Q: What is the target, and where does the binder sit?

A: It is a helix-turn-helix domain-containing protein from a Nitrososphaeria archaeon, possibly just one domain of it. The site spans several helices and nearby loops, mixing aromatic side chains, arginines and exposed backbone.

Q: Here is the target sequence: MQLPSEIEARYVLPALRALVAKKLVLEKGYTQEKAAKAVGVTQAAISNYIRGVRGFRTYWENNPIVLKYVDKIVELIVSKSDPKEITKEFNQMLTELRRAGVLCRLHRNVEPFVDTSECNICFE

And here is the starting design, a 66-residue minibinder: SELEEEEREELADMYAMQMAVAMMIYEDSGGDDPEEYLEDLDEIEANVEGDEEVLEYLEYFRAKAQ

Folding the sequences together gives this model.
């Protein structure tokens, strides 16, 4: 079985970091450059999230798990809290999304034509 | 440059994620409105700059609505 953590790190976490960065730009007055540095993504990633297709944007922005944690993370960044606290919130958000079944569905759809024999590459 | 290559790969991953989410929404609707789904795919294609992996994803996901 392929490790969910590899899919999370490659596809999910960058999207969630970009959402945090988007909120920093639009709600807290950050420049895209400052927001990108704060969350560890490229400016291109932020721009692509902001300009992302309707379904993609509304899915994350209307997910109650995502909203709960992203709002907390934004406030932690703005208040310049300990980076360890920010990391803890990201990890807990992923844990709750995993338990809700969101990440398994995303996993199957980001690898729709990958050979199933390669689904376990992350364990080794 | 390696930096530009890495940024291109991150964008490709983001587009793959956008298509995956669009498919999930389409599935949740029971396939009732393929036009909104296909419009999302068209928008992604308009922003792609010839990335072969993204184009393969687009071809796959377009077929799911037909």
């Amino acid at each position: 079985m392929q490790l969910p953590s590899e899919i999370e790190a490659r596809y999910v976490l960058p999207a969630l970091r970009a959402l945090v960065a988007k909120k920093l730009v639009l709600e807290k007055g950050y420049t895209q450059e400052k927001a990108a540095k704060a969350v560890g993504v490229t400016q291109a990633a932020i721009s692509n999230y902001i300009r992302g297709v309707r379904g993609f944007r509304t899915y994350w922005e209307n997910n109650p798990i995502v909203l709960k944690y992203v709002d907390k993370i934004v406030e932690l960044i703005v208040s310049k809290s300990d980076p360890k606290e920010i990391t803890k919130e990201f990890n807990q958000m992923l844990t709750e999304l995993r338990r809700a079944g969101v990440l398994c569905r995303l996993h199957r759809n980001v690898e729709p034509f990958v050979d199933t024999s390669e689904c376990n590459i992350c364990f080794e | 440059s390696e930096l530009e290559e890495e940024e291109r790969e991150e964008l490709a991953d983001m587009y793959a994620m956008q298509m995956a989410v669009a498919m999930m929404i389409y599935e949740d609707s029971g396939g009732d409105d393929p036009e909104e789904y296909l419009e999302d795919l068209d928008e992604i294609e308009a922003n792609v700059e010839g990335d072969e992996e993204v184009l393969e994803y687009l071809e796959y996901f377009r077929a799911k609505a037909q």

What are the comparisons based on?

A: Every structure and effect comes from a model's computed view of the interface, not from measurement.

Q: What happens in the first round, with L11R, Q18R, E43D and Y60R?

A: Binder Leu11 starts against target Asn48, Gln18 against Gly52, Val53 and Phe56, Glu43 against Val53, and Tyr60 against Pro112 and Phe113. The mutant is less likely to bind, by the model. It cannot be placed reliably on the target, so contacts offer no explanation. The starting design remains the parent sequence, the best so far.

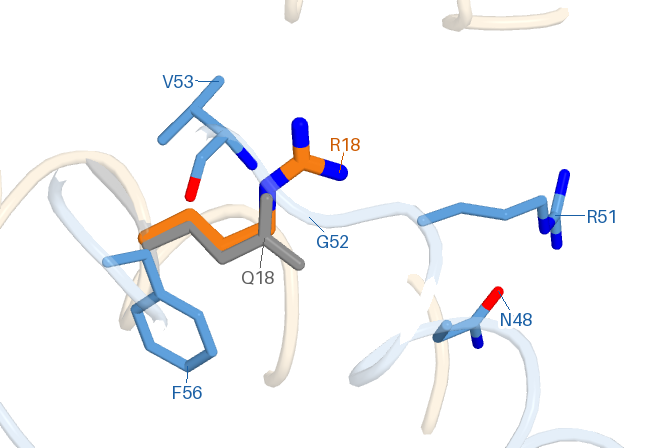
Q18R near target Asn48, Val53 and Phe56, with the old side chain gray, the new one orange and target residues blue. Throughout, dashed lines are the polar contacts of just the one model drawn; the description keeps to bonds found in a majority of the models.

Q: What about M17L with D28Y?

A: Binder Met17 lies among target Tyr11, Val12, Phe56, Trp60 and Leu106, while Asp28 forms a salt bridge with target Arg105. The predicted chance of binding hardly moves, and neither mutation is kept. Leu17 retains much of the hydrophobic patch, which may be enough. Tyr28 finds no lasting partner, hinting that the salt bridge is dispensable.

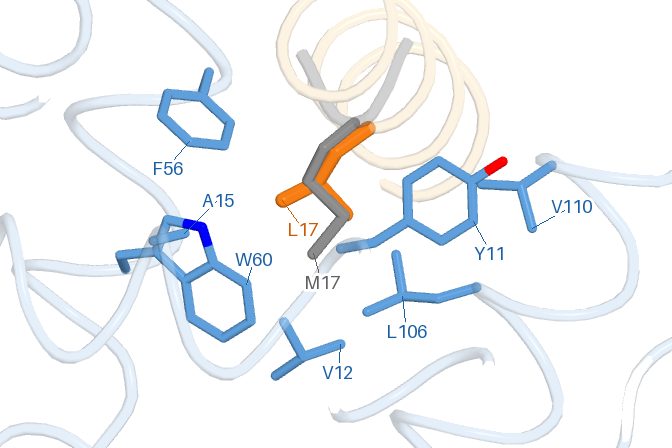
M17L among target Tyr11, Phe56, Trp60 and Leu106.

Q: And D13N alone?

A: Binder Asp13 rests on target Arg10 and Tyr11, pairing its charge with the arginine. The model finds this mutant more likely to bind, so it becomes the parent sequence. Asn13 keeps both neighbors without the salt bridge, and binder Gln18 moves its hydrogen bond from target Val53 to Asn48. A neutral amide may cost less to bury than a carboxylate.

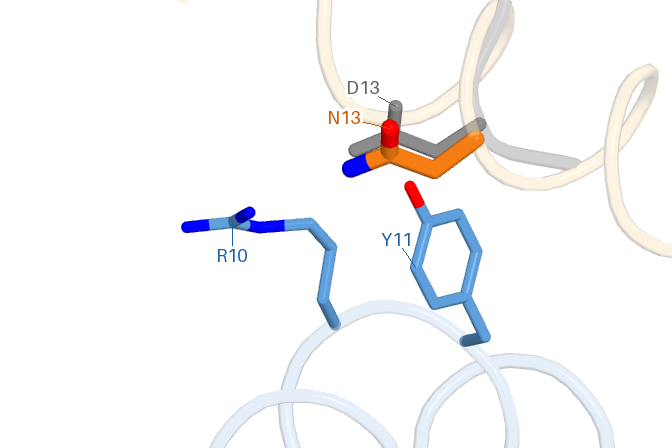
D13N beside target Arg10 and Tyr11.

Q: How does M17L fare with A16I?

A: Binder Ala16 only grazes target Tyr11 and Val110, next to the patch holding binder Met17. Binding becomes more likely, by the model, and both mutations carry forward. Ile16 settles against those same target residues, and Leu17 against target Tyr11, Phe56 and Trp60. Isoleucine plausibly fills space that alanine leaves open, though its effect is not isolated.

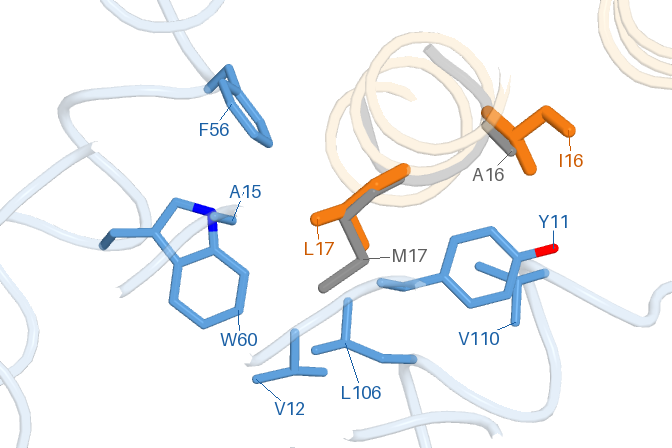
M17L and A16I with target Tyr11, Phe56, Trp60 and Val110.

Q: What does E43M do?

A: Binder Glu43 leans on target Val53. The mutant is about as likely to bind in the prediction, so the parent sequence stays. Met43 reaches target Gly52 as well, but that extra contact apparently adds little.

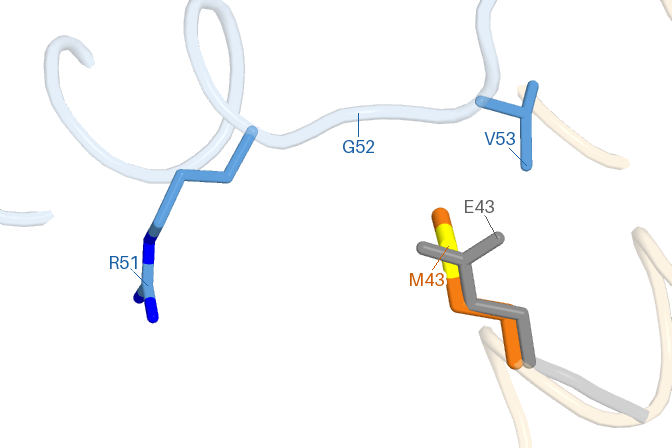
E43M near target Arg51, Gly52 and Val53.

Q: And Q18A with D28K?

A: In this parent sequence, binder Gln18 hydrogen-bonds to target Asn48 and the Val53 backbone, and Asp28 pairs with target Arg105. The model makes this design far less likely to bind. Ala18 touches only target Phe56, Lys28 has no stable partner, and binder Glu27 also loses its salt bridge to Arg105. The lost polar contacts at either site could be responsible.

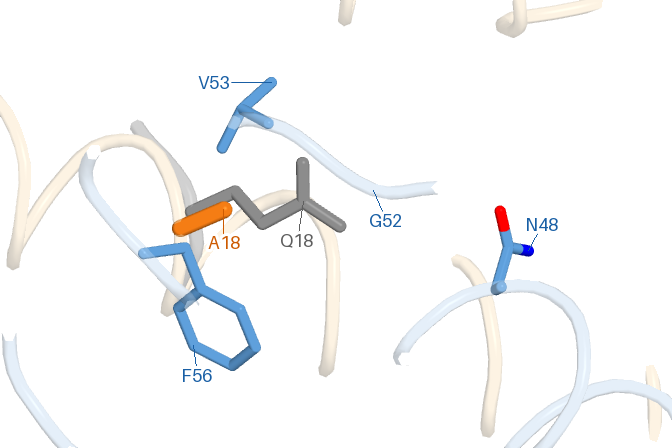
Q18A with target Asn48, Gly52, Val53 and Phe56.

Q: What comes of E10F, D40N, Y57H and Y60V together?

A: Binder Glu10 hydrogen-bonds to target Thr42, Asp40 touches target Val53, and both tyrosines lie on target Pro112 and Phe113, with Tyr57 also bonding to the target's Val110 backbone. Predicted binding is less likely. His57 and Val60 still meet that loop, but both hydrogen bonds disappear, Phe10 has no settled contact and Asn40 only skims Val53. The cost may be shared.

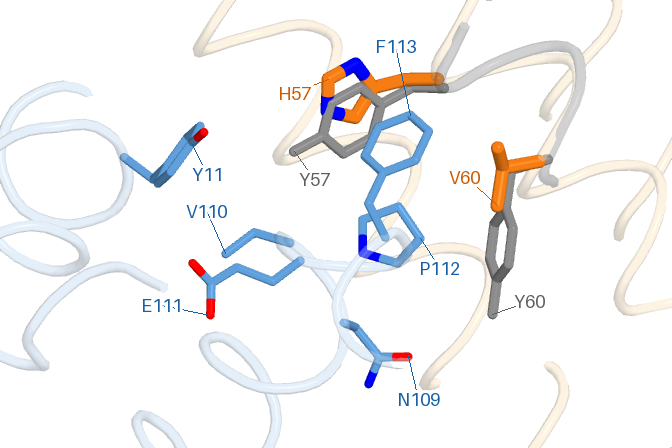
Y57H and Y60V beside target Val110, Pro112 and Phe113.

Q: How about E7P and Y57K?

A: Binder Glu7 touches target Ala44, and Tyr57 holds target Val110, Pro112 and Phe113. This pair is less likely to bind, by the model. Pro7 merely brushes target Thr42, as Lys57 does target Pro112. Losing the ring and its hydroxyl may matter, and proline could also disturb the binder's first helix.

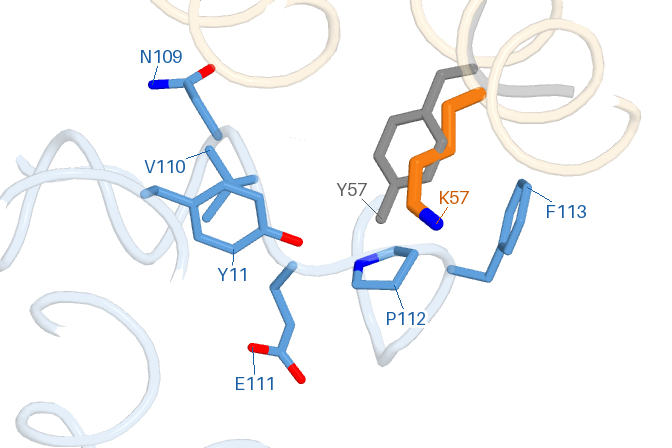
Y57K near target Val110, Pro112 and Phe113.

Q: What follows from D28E and I44E?

A: Binder Asp28 pairs with target Arg105, and Ile44 rests on target Val53. The model judges binding less likely. Glu28 loses the salt bridge despite keeping the charge. Glu44 still meets Val53, where a carboxylate probably suits the nonpolar surface poorly, although the two effects cannot be separated.

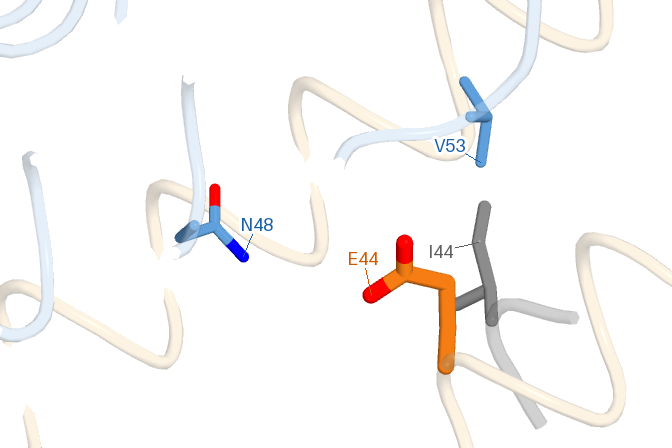
I44E with target Asn48 and Val53.

Q: And A20M with D28K?

A: Binder Ala20 sits against target Asn109, and Asp28 still pairs with target Arg105. The modelled likelihood of binding is essentially unchanged, so neither is adopted. Met20 reaches target Tyr11, Leu106 and Val110, while Lys28 gives up the salt bridge. Either the effects cancel or both are small, which would point to Q18A as the main cost in the earlier D28K round.

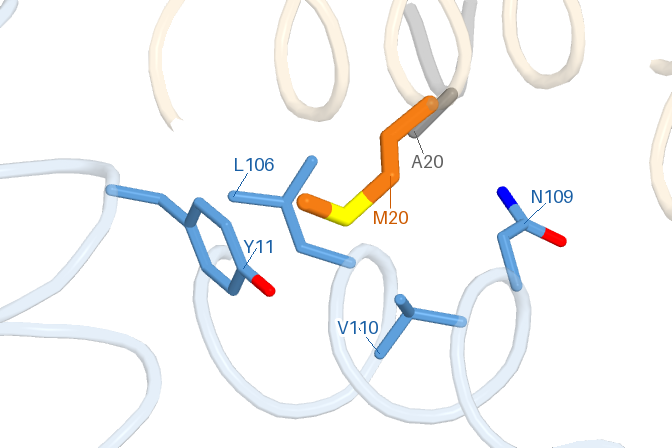
A20M among target Tyr11, Leu106, Asn109 and Val110.

Q: What does Q18L do by itself?

A: Binder Gln18 lies against target Val53 and Phe56, hydrogen-bonding to Asn48 and the Val53 backbone. With leucine, the design is far less likely to bind, by the model. Leu18 keeps the packing but cannot make those bonds, so it seems to surrender polar anchoring with nothing in return.

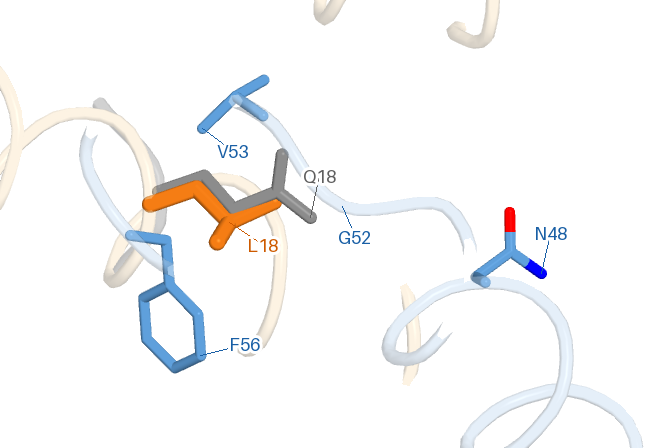
Q18L beside target Asn48, Val53 and Phe56.

Q: What about I25E and Y37F?

A: Binder Ile25 touches target Gly55, and Tyr37 has no persistent contact with the target. The model rates the pair more likely to bind, and both enter the parent sequence. Glu25 extends across target Gly55, Thr58 and Tyr59, Phe37 stays off the interface, and binder Asp40 gains a hydrogen bond to the target's Arg54 backbone. Glutamate's reach may help, though Phe37 could act through the binder's own fold.

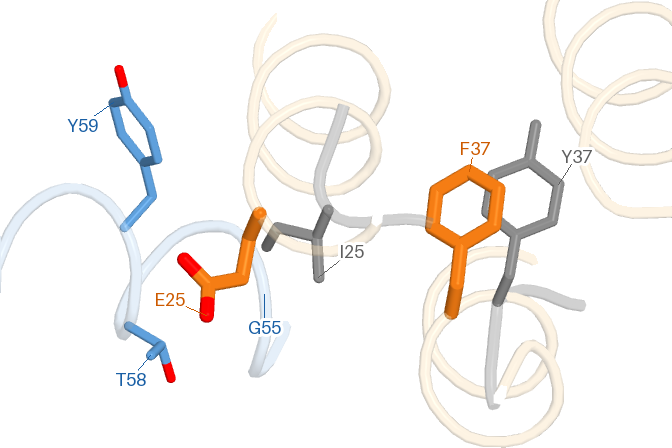
I25E and Y37F, with target Gly55, Thr58 and Tyr59.

Q: How does the round with L11A, Q18F, M23F and E43Q go?

A: Binder Leu11 and Met23 only graze target Asn48 and Asn109, respectively. Binder Gln18 touches target Phe56 and bonds to the Val53 backbone, and binder Glu43 rests on that valine. Binding is predicted to be more likely, and all four carry forward. Phe18 spreads over target Tyr49, Arg51, Gly52 and Phe56, while contacts at the other three positions hold steady. Broad ring packing may outweigh the lost hydrogen bond, but this round alone cannot assign credit.

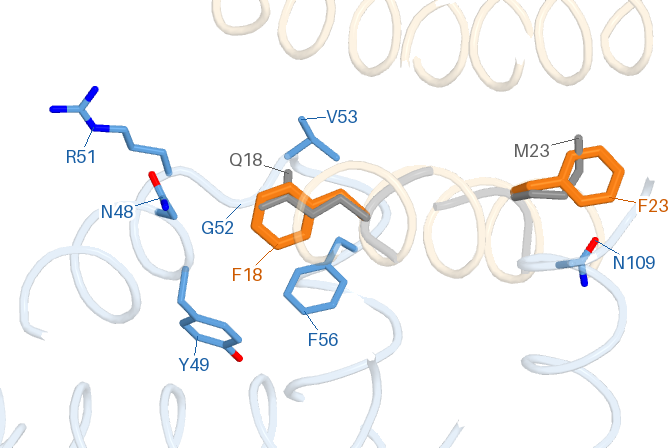
Q18F and M23F with target Tyr49, Arg51, Gly52, Phe56 and Asn109.

Q: And E56I?

A: Binder Glu56 lies against target Phe113. The model sees binding as neither more nor less likely, and the parent sequence stands. Ile56 touches the same ring, suggesting that extra hydrophobicity buys little here.

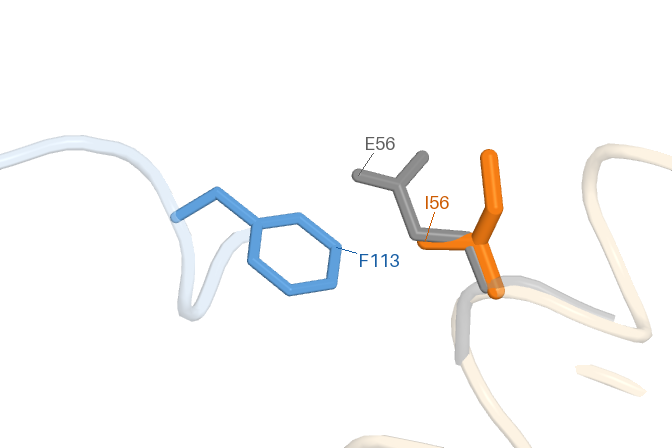
E56I beside target Phe113.

Q: What happens with V21L, E25D, E39D and D40N?

A: Binder Val21 nestles against target Phe56, Tyr59 and Trp60, and Glu25 against target Gly55, Thr58 and Tyr59. Binder Glu39 has no regular partner, while Asp40 bonds to the target backbone at Arg54 and Gly55. The result is far less likely to bind, by the model. Leu21 trades target Phe56 for Leu106, Asp25 makes only glancing contacts, and Asn40 loses the backbone bonds. Together, these conservative-looking changes probably upset a close fit.

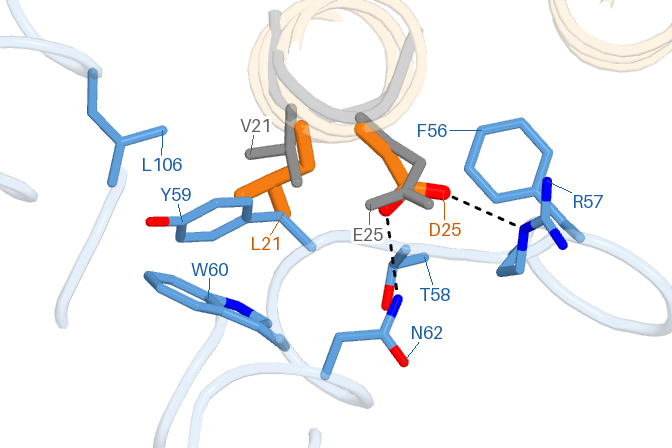
V21L and E25D near target Phe56, Thr58, Tyr59 and Trp60.

Q: What about A11F with E27F?

A: Binder Ala11 scarcely reaches target Asn48, and Glu27 forms a salt bridge with target Arg105. In the prediction, the mutant is less likely to bind. Phe11 finds no lasting contact, Phe27 just brushes the arginine, and binder Met24 loses its backbone hydrogen bond to it. A looser hold on Arg105 is a plausible cause.

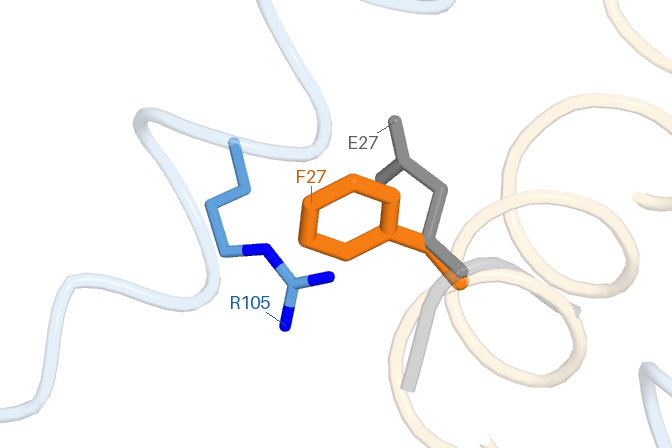
E27F beside target Arg105.

Q: What does F18D do?

A: Binder Phe18 covers target Tyr49, Arg51, Gly52 and Phe56. Binding becomes far less likely, by the model. Asp18 touches only target Val53 and Phe56. It likely lacks the ring's reach and puts a charge against a nonpolar surface.

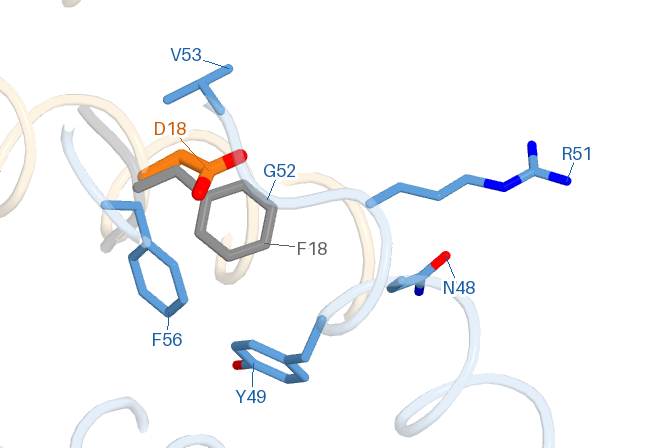
F18D among target Tyr49, Arg51, Val53 and Phe56.

Q: And F18L with F23Y?

A: Binder Phe18 occupies that same patch, and Phe23 skims target Asn109. The model finds this design far less likely to bind. Tyr23 remains peripheral, Leu18 reaches only target Val53 and Phe56, and binder Val21 loses target Tyr59 and Trp60. Position 18 is the likelier cause, since leucine offers neither glutamine's hydrogen bonds nor phenylalanine's broad face.

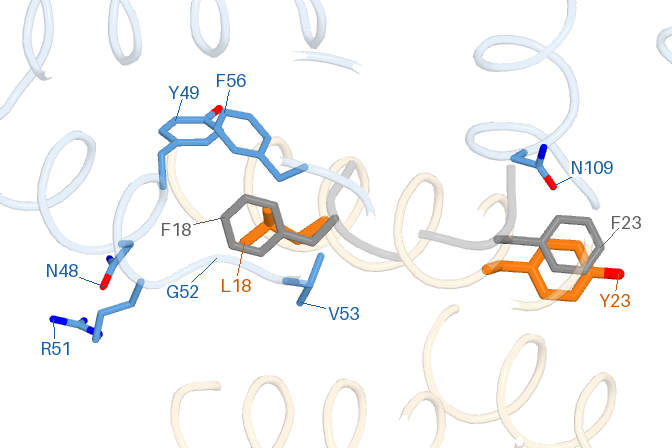
F18L and F23Y with target Tyr49, Val53, Phe56 and Asn109.

Q: Which design comes out best overall?

A: The one carrying L11A, D13N, A16I, M17L, Q18F, M23F, I25E, Y37F and E43Q. By the model, it is far more likely to bind than the start, and its interface is predicted with confidence.

Its sequence is: SELEEEEREEAANMYILFMAVAFMEYEDSGGDDPEEFLEDLDQIEANVEGDEEVLEYLEYFRAKAQ

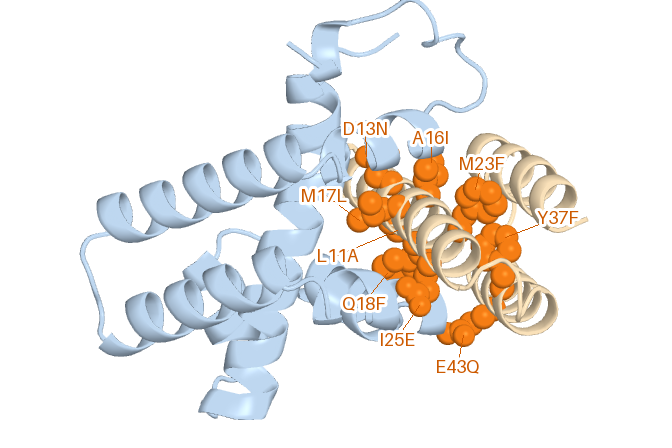
The final complex, with the target pale blue, the binder pale orange and side chains that differ from the start as orange spheres.

Q: So what does this target want from a binder?

A: The predictions favor a hydrophobic face on the binder's first helix: Ile16 and Leu17 around target Tyr11, Val21 against target Phe56, Tyr59 and Trp60, and Met24 against target Tyr59 and Leu106. Binder position 18 is especially sensitive. The best design has phenylalanine there, reaching target Tyr49, and hydrogen-bonding glutamine is the workable alternative.

Around that core, they favor neutral Asn13 by target Arg10, Glu25 along target Thr58 and Tyr59, Glu27 paired with target Arg105, and Asp40 bonded to the target backbone. Nonpolar Ile44 covers target Val53, and Tyr57 and Tyr60 cover target Pro112 and Phe113. Most of these preferences are inferred from contacts and combined mutations.

The predictions argue against leucine, aspartate and probably alanine at binder position 18. More tentatively, they disfavor a charge at binder position 44, replacing those two tyrosines, and combining a larger residue at 21 with a shorter one at 25 and an amide at 40. Simply making binder position 43 or 56 hydrophobic brings no predicted gain.